# Side-Chain Preferences of a Nanobody Against a DUF5615 Family PIN-like Protein

The surface covered by this nanobody (VHH) lies on a DUF5615 family PIN-like protein from Gemmatimonadota. It is a largely nonpolar patch, formed by a strand near the C-terminus together with neighbouring loops and helices.

Target sequence: MSPPLLFDVHVHHGACARLREAGIDAVHGGDEGLGGADDLDVLLAAAEEGRVVVTRNYQDFAPLVEELVRRGREFPGVLFLSPAIPPSDLAAHVRALSACSEAAADGNPVRNTYGWVGPA

Starting binder: DVQLVESGGGLVQPGGSLRLSCAASGDTFSIYPMGWYRQAPGKQRELVATITPGGITDYADSVKGRFTISRDNAKNTVYLQMNSLRPEDTAVYYCNANMNYVFGGSLNYWGQGTLVTVSS

This is the structural model for those sequences.
Amino acid sequence: MSPPLLFDVHVHHGACARLREAGIDAVHGGDEGLGGADDLDVLLAAAEEGRVVVTRNYQDFAPLVEELVRRGREFPGVLFLSPAIPPSDLAAHVRALSACSEAAADGNPVRNTYGWVGPA
Amino acid sequence: DVQLVESGGGLVQPGGSLRLSCAASGDTFSIYPMGWYRQAPGKQRELVATITPGGITDYADSVKGRFTISRDNAKNTVYLQMNSLRPEDTAVYYCNANMNYVFGGSLNYWGQGTLVTVSS
Repeated sequence: MSPPLLFDVHVHHGACARLREAGIDAVHGGDEGLGGADDLDVLLAAAEEGRVVVTRNYQDFAPLVEELVRRGREFPGVLFLSPAIPPSDLAAHVRALSACSEAAADGNPVRNTYGWVGPA
Repeated sequence: DVQLVESGGGLVQPGGSLRLSCAASGDTFSIYPMGWYRQAPGKQRELVATITPGGITDYADSVKGRFTISRDNAKNTVYLQMNSLRPEDTAVYYCNANMNYVFGGSLNYWGQGTLVTVSS
């Protein structure tokens, strides 16, 4: 089964809706009231709901992931969208994250860590 | 795309030092794991040193204690400081930027190489 997702507020909002139409459990941070939240609060809110964070903000999220790992804190993980997925390209987001969900059918490969999602 | 250009190679006597530089083009340099590889005539290309975006380094046993990899994300540059050079270090040295995707595939960029010759 694929992990449920939480999109960071800067990630394509329309892609989140399209994934939900395809049966992938995804929510957008903007719809969850996280528009003004610190990145740590986003990560912790996602963890409370068992959601993997989807973001492009490697510079801010990677150190937070490393800190949680250092502290032994459990969390579902973070997926970083590759620069090869254009930020405004709805279809590219949907293809990449749908392929990711299908490949993750047997478990969560980013539990307690992060990984990169490439174009499909 | 990322383009990588190595410099700093040359002829040096055993026991000498050289500093290699790898200039990267692109404002996403800071997200890539970087590495130095080398290939001597008639041999397979081998890993020399790696550095993560966060600065964690690793080295081949043959160069530990003599070579130091570092990066300057503000200048989009990776360095290899080579001390106590031996004739066995003679090779073409290549800079590499590599990102593996969690569900397969990768981005992989190589420079053209810079020749290091260690000879009396």

All structures and binding effects described here, however plausible, are computed rather than measured. Numbering is sequential along each chain and follows no antibody scheme. In each round, script-chosen swaps are made in the best design so far, called the reference.

## Round 1. S30H

Binder S30, in CDR1, hydrogen-bonds to target Q59. The predicted effect of S30H on binding is about neutral, and the starting design remains the reference. Histidine only grazes target Y58 and Q59, which suggests that the hydrogen bond contributes little.

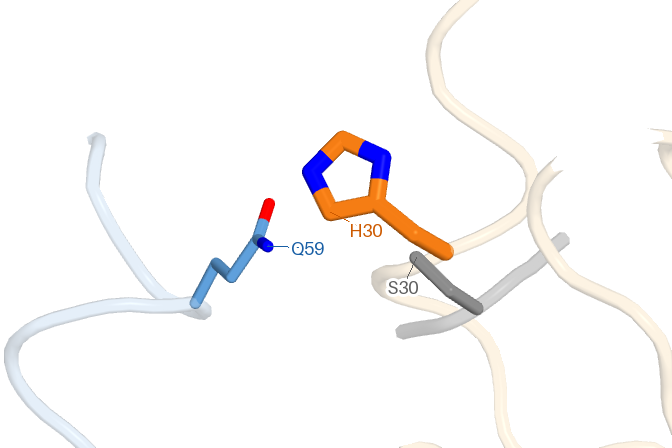
S30H beside target Q59, with the old side chain gray, the new one orange and target residues blue. Here and below, any dashes link polar atoms that lie close in one sampled model; the text goes by what most predictions agree on, which may be fewer bonds.

## Round 2. Y101G

Binder Y101, in CDR3, hydrogen-bonds to target S82 and lies against S82, W116, V117, G118 and P119. With Y101G present, the binder's hold is expected to loosen greatly, and the swap is dropped. The variant cannot be placed reliably on the target. Glycine presumably forfeits the ring's broad contact while making the loop more flexible.

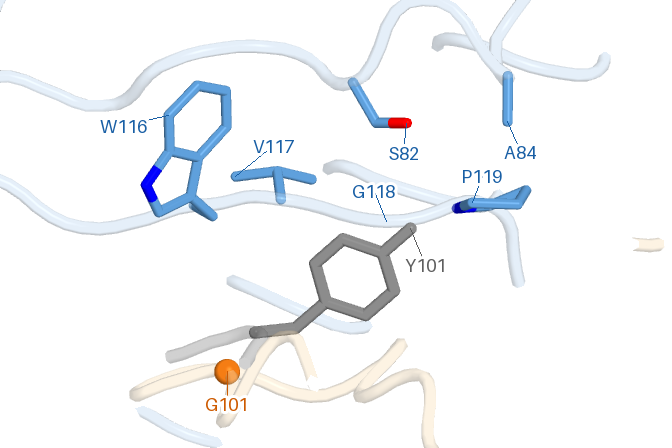
Y101G with target S82, A84 and W116 through P119.

## Round 3. S30P and Y101H

These swaps replace two binder residues that form hydrogen bonds, S30 to target Q59 and Y101 to target S82. Set against the reference, the variant is far inferior in predicted binding and is discarded. No dependable complex emerges. Histidine may cover too little of the tyrosine's footprint, or proline may distort CDR1.

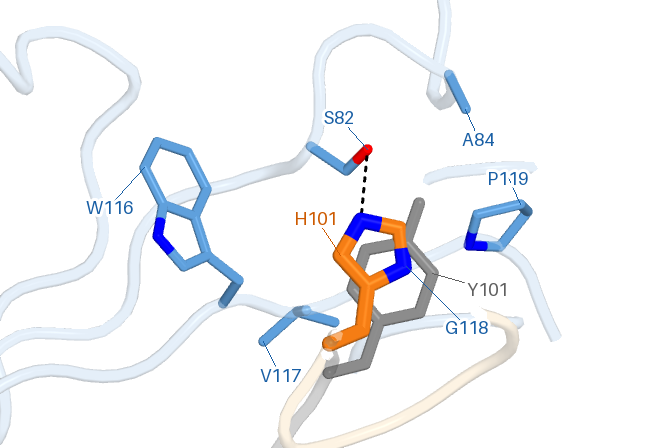
Y101H with target S82, A84 and W116 through P119.

## Round 4. I31L and Y101R

Binder I31, in CDR1, touches target Y58, P83 and W116, while binder Y101 covers target S82 and W116 through P119. Under I31L and Y101R, modelled binding is worse, and neither is kept. The binding geometry is uncertain. A flexible, charged arginine may substitute poorly for a ring, although leucine's different branching could also matter.

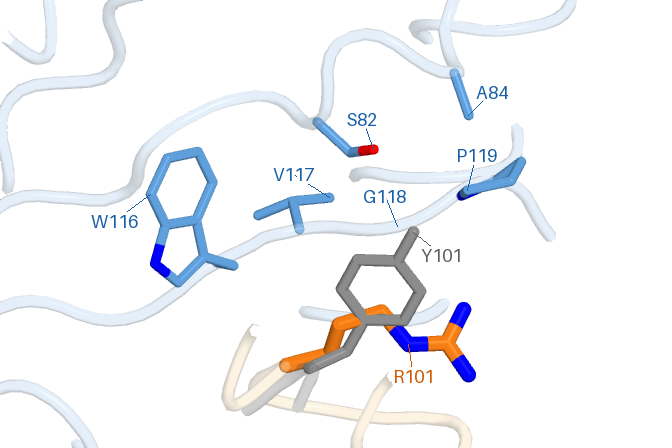
Y101R with target S82, A84 and W116 through P119.

## Round 5. F103P

Binder F103, in CDR3, rests against the target's helical C100, A103 and A104 and loop residue P109. The computed effect of F103P on binding is strongly unfavorable, so phenylalanine stays. No new contacts can be assigned with confidence. Proline probably leaves this nonpolar patch uncovered, and it also restricts the backbone.

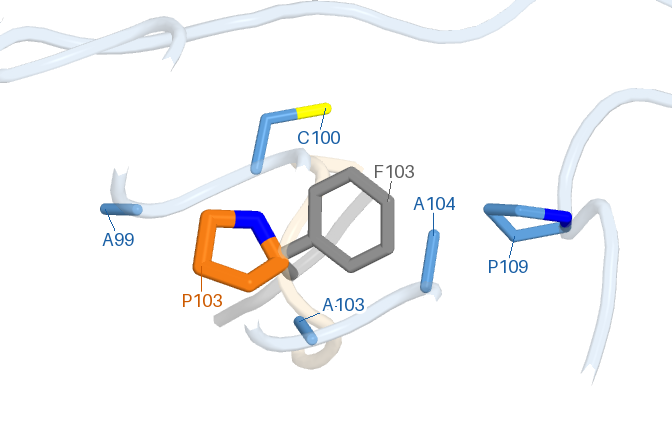
F103P with target A99, C100, A103, A104 and P109.

## Round 6. V102W

Binder V102, in CDR3, contacts target P109 and G115, and its backbone hydrogen-bonds to that of target W116. With tryptophan here, the binder's grip is predicted to weaken sharply, and the reference stands. The variant has no well-defined placement. The bulky indole may keep the two backbones from pairing.

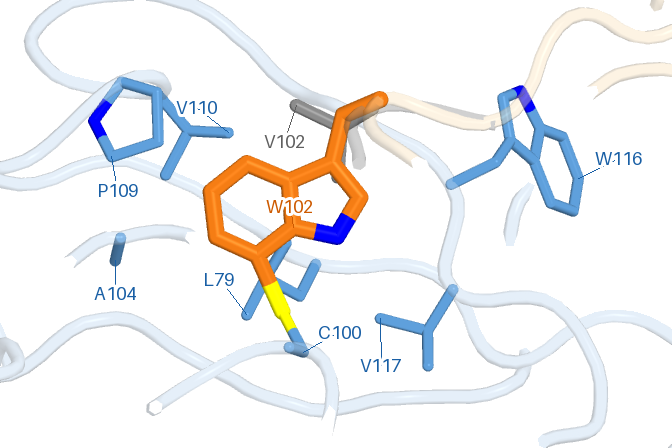
V102W amid target L79, C100, A104, P109, V110, W116 and V117.

## Round 7. I31Q and F103K

Binder I31 sits against target Y58, P83 and W116, and binder F103 against the helical patch around target A103. Compared with the reference, the double variant is computed to bind far less well and is set aside. Its position is unresolved, but both swaps bring polar groups to mostly nonpolar sites, a plausible cost.

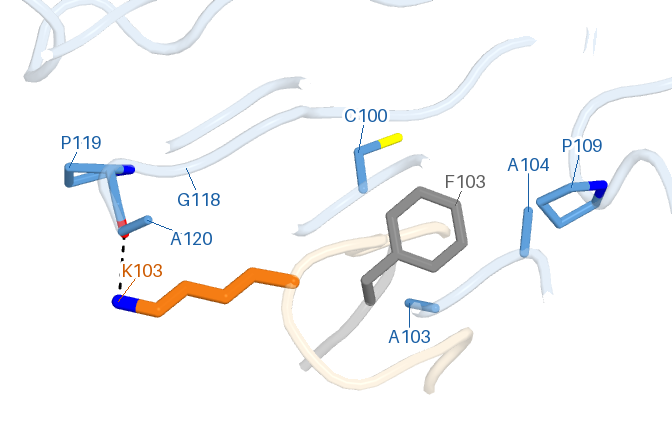
F103K with target residues including C100, A103, A104 and P109.

## Round 8. T52S and M99L

Binder T52, in CDR2, has no consistent target contact, whereas binder M99, in CDR3, leans on target W116. Under T52S and M99L, predicted binding is better, and both enter the reference.

Binder S52 likewise makes no lasting contact, L99 still meets target W116, and binder L107 now reaches target P83. Leucine, less flexible than methionine, may help seat CDR3, but neither swap is tested alone.

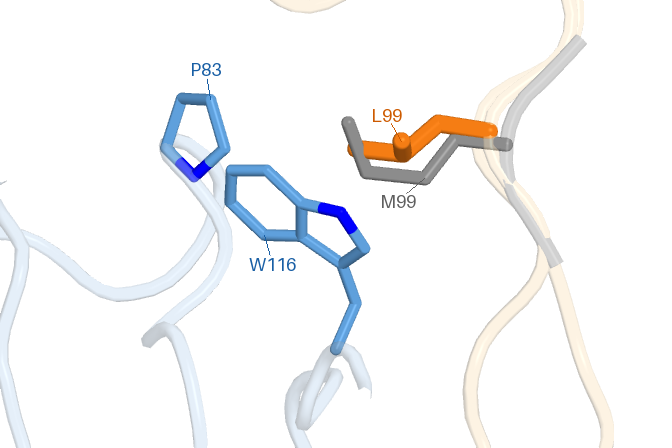
M99L beside target P83 and W116.

## Round 9. S30A and L99F

Binder S30 is the original partner of target Q59, and binder L99 lies on target W116. The joint effect of S30A and L99F on modelled binding is highly unfavorable, and both are dropped. No trustworthy arrangement results. Since round 1 loses the serine's hydrogen bond at little cost, crowding by phenylalanine seems the likelier cause.

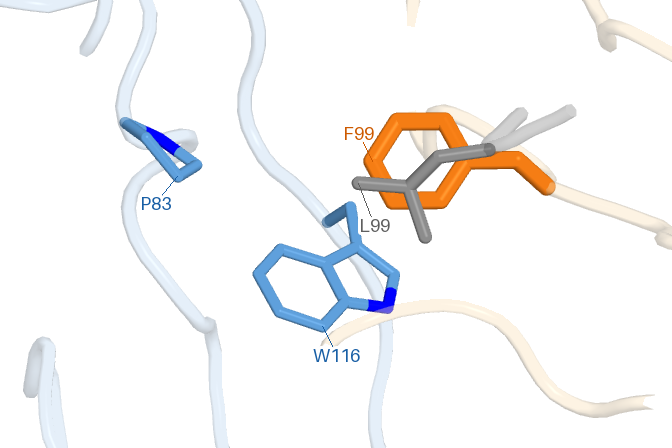
L99F beside target P83 and W116.

## Round 10. L107G

Binder L107, in CDR3, rests on target P83. Once it becomes glycine, the hold on the target is expected to slacken markedly, so leucine is retained. The P83 contact disappears and binder P53 leaves target Y58, although binder V102 picks up target G115. The leucine therefore appears to steady the interface beyond its own site.

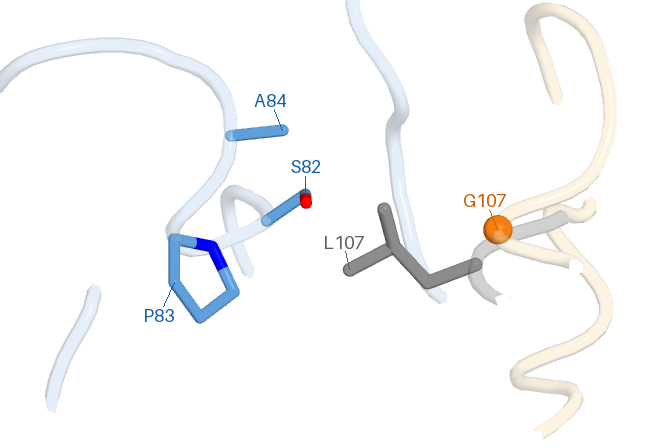
L107G beside target S82, P83 and A84.

## Round 11. T28Q and V102L

Binder T28, in CDR1, brushes target Q59, while binder V102 touches target P109 and pairs with the W116 backbone. Set against the reference, this variant is superior in predicted binding, and both swaps are carried forward.

Binder L102 keeps the backbone hydrogen bond and contacts target P109, V110 and G115, whereas binder Q28 only skims target P83. Fuller nonpolar packing by leucine is a reasonable explanation, though the two contributions are not separated.

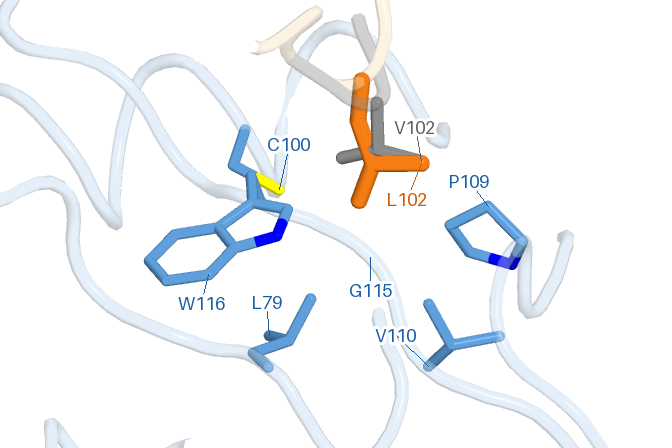
V102L amid target L79, C100, P109, V110, G115 and W116.

## Round 12. I31T and P53V

Binder I31 and P53, the latter in CDR2, share target Y58, and I31 also meets target P83 and W116. Under I31T and P53V, computed binding is far worse, and the reference is unchanged. Binder V53 contacts target Y58 and Q59, but T31 loses Y58 and scarcely reaches the other two partners. The smaller, polar threonine probably underfills this junction.

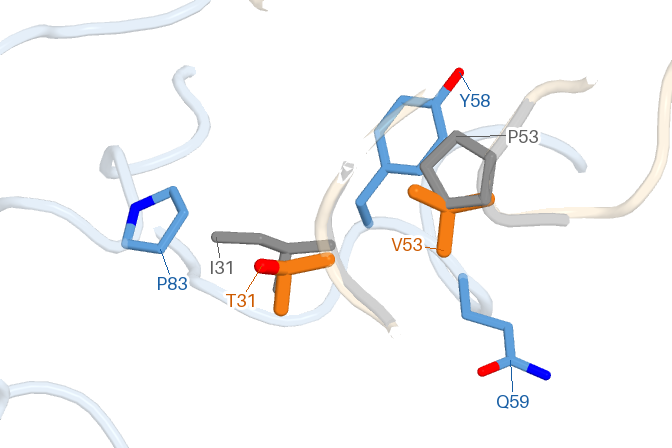
I31T and P53V near target Y58, Q59 and P83, with the old binder laid onto the new pose.

## Round 13. P33S

Binder P33, in CDR1, makes no persistent contact with the target. The predicted effect of P33S on binding is favorable, and the swap joins the reference. Serine makes no such contact either, so the contacts do not explain the gain. Relief of a backbone constraint is one possibility.

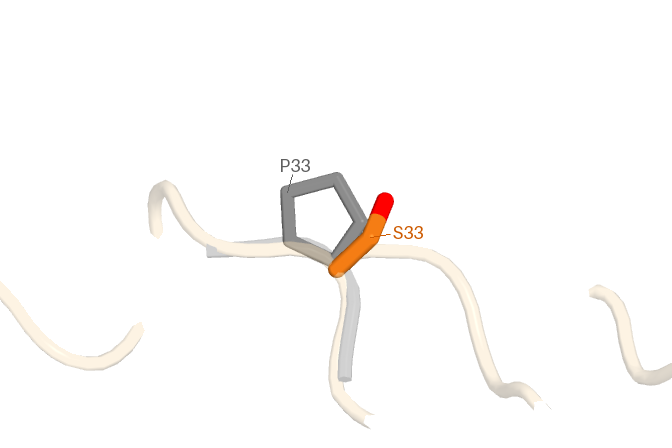
P33S, with no target residue near enough to be drawn.

## Round 14. Y101F and F103K

Binder Y101 hydrogen-bonds to target S82, and binder F103 covers target C100, A103, A104 and P109. With both swaps present, the binder's hold is predicted to loosen, and neither is adopted.

Binder F101 retains most ring contacts but loses the hydrogen bond and target V117. Binder K103 touches target A99, C100 and A103, while binder L102 shifts its packing from target P109 to W116. Either the missing hydroxyl or the uncovering of P109 could be responsible.

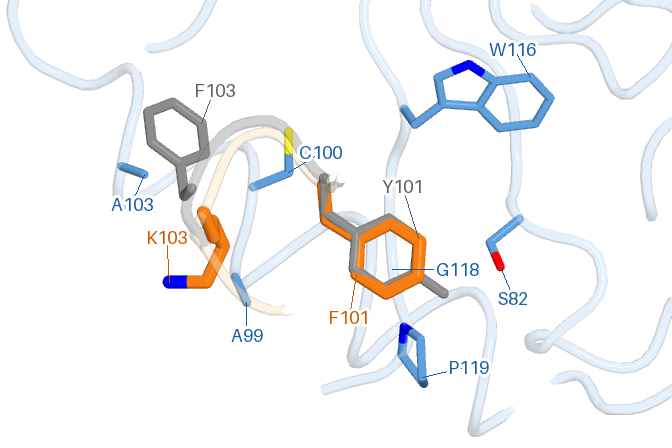
Y101F and F103K with target S82, A99, C100, A103, W116, G118 and P119.

## Round 15. L99F

Binder L99, which abuts target W116, is now swapped alone. Beside the reference, the L99F variant is far inferior in modelled binding and is rejected. No reliable complex is obtained. This swap evidently suffices for a loss like that of round 9, perhaps because the rigid ring lacks room.

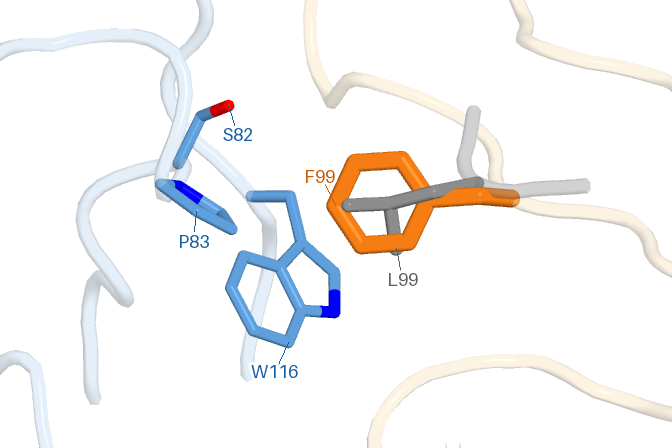
L99F beside target S82, P83 and W116.

## Round 16. Q28M and L107H

Binder Q28 lightly touches target P83, on which binder L107 rests. Under Q28M and L107H, predicted binding is much worse, and both are discarded. The variant's placement is uncertain. Polar histidine may suit the proline ring less well than leucine does, consistent with round 10, although methionine may contribute.

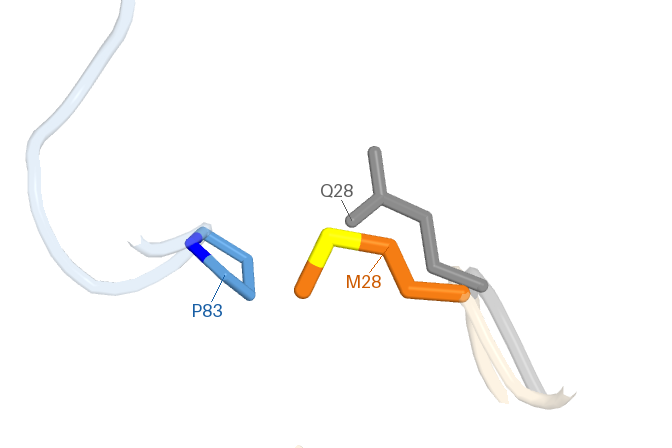
Q28M near target P83, with the variant laid onto the earlier design's pose.

## Round 17. I31W and P53W

Binder I31 bridges target Y58, P83 and W116, and binder P53 adjoins Y58. The computed effect of two tryptophans on binding is strongly unfavorable, so the reference stands. Both rings keep their predecessors' partners, so lost contacts do not account for the result. Their bulk may strain the fit.

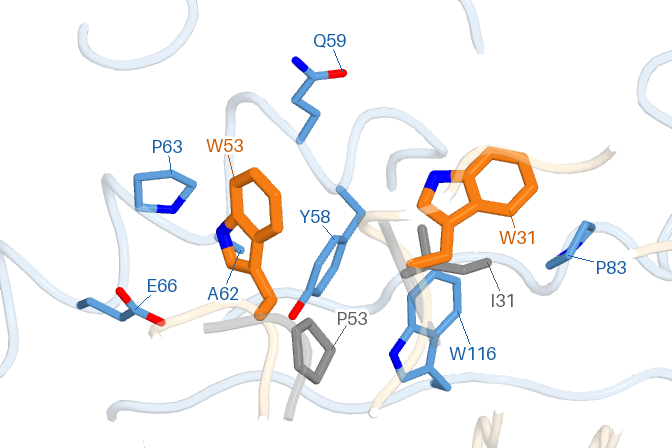
I31W and P53W with target residues including Y58, Q59, P83 and W116.

## Round 18. F103A

Binder F103 spans target C100, A103, A104 and P109. With alanine in its place, the hold is expected to weaken, and the swap is not kept. Alanine only grazes target A103, and binder L102 again trades packing against target P109 for W116. The ring seems both to cover the helix and to position its neighbour.

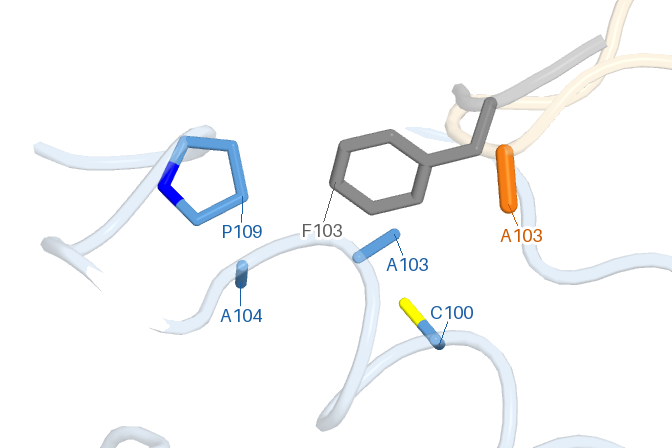
F103A with target C100, A103, A104 and P109.

## The final design and the target's preferences

The best design overall is the reference from round 13, carrying T28Q, P33S, T52S, M99L and V102L. It is predicted to bind far better than the start, through a confidently modelled interface.

Final binder: DVQLVESGGGLVQPGGSLRLSCAASGDQFSIYSMGWYRQAPGKQRELVATISPGGITDYADSVKGRFTISRDNAKNTVYLQMNSLRPEDTAVYYCNANLNYLFGGSLNYWGQGTLVTVSS

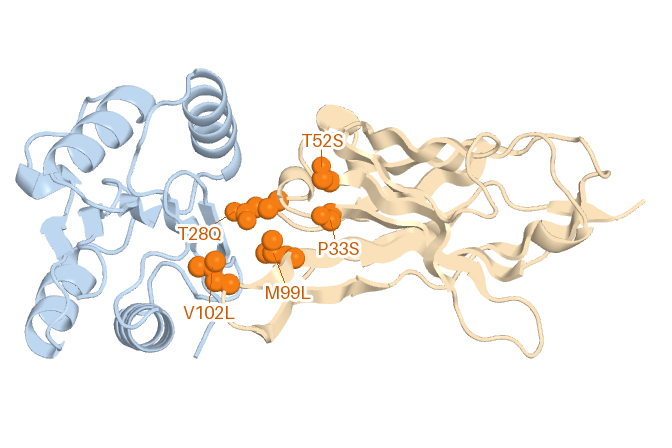
The final complex, with the target pale blue, the binder pale orange and side chains that differ from the start as orange spheres.

The predictions favor a mostly nonpolar interface carried by CDR3. Binder position 101 suits a tyrosine, which bonds to target S82 and covers W116 through P119, and position 103 suits a phenylalanine against the target helix. Leucines serve at binder 99 against target W116, at 107 against target P83, and at 102, where the backbone pairs with target W116. Binder I31 and P53 complete the surface around target Y58, and serine is preferred to proline at binder 33 for reasons that remain unclear.

The predictions disfavor stripping the side chains at binder 101, 103 or 107, and introducing phenylalanine at 99 or tryptophan at 102. On the weaker evidence of paired swaps, they also argue against polar or charged replacements at 31, 101, 103 and 107, and against tryptophans at 31 and 53. The favored binder keeps its two CDR3 aromatic anchors and surrounds them with medium-sized aliphatic side chains.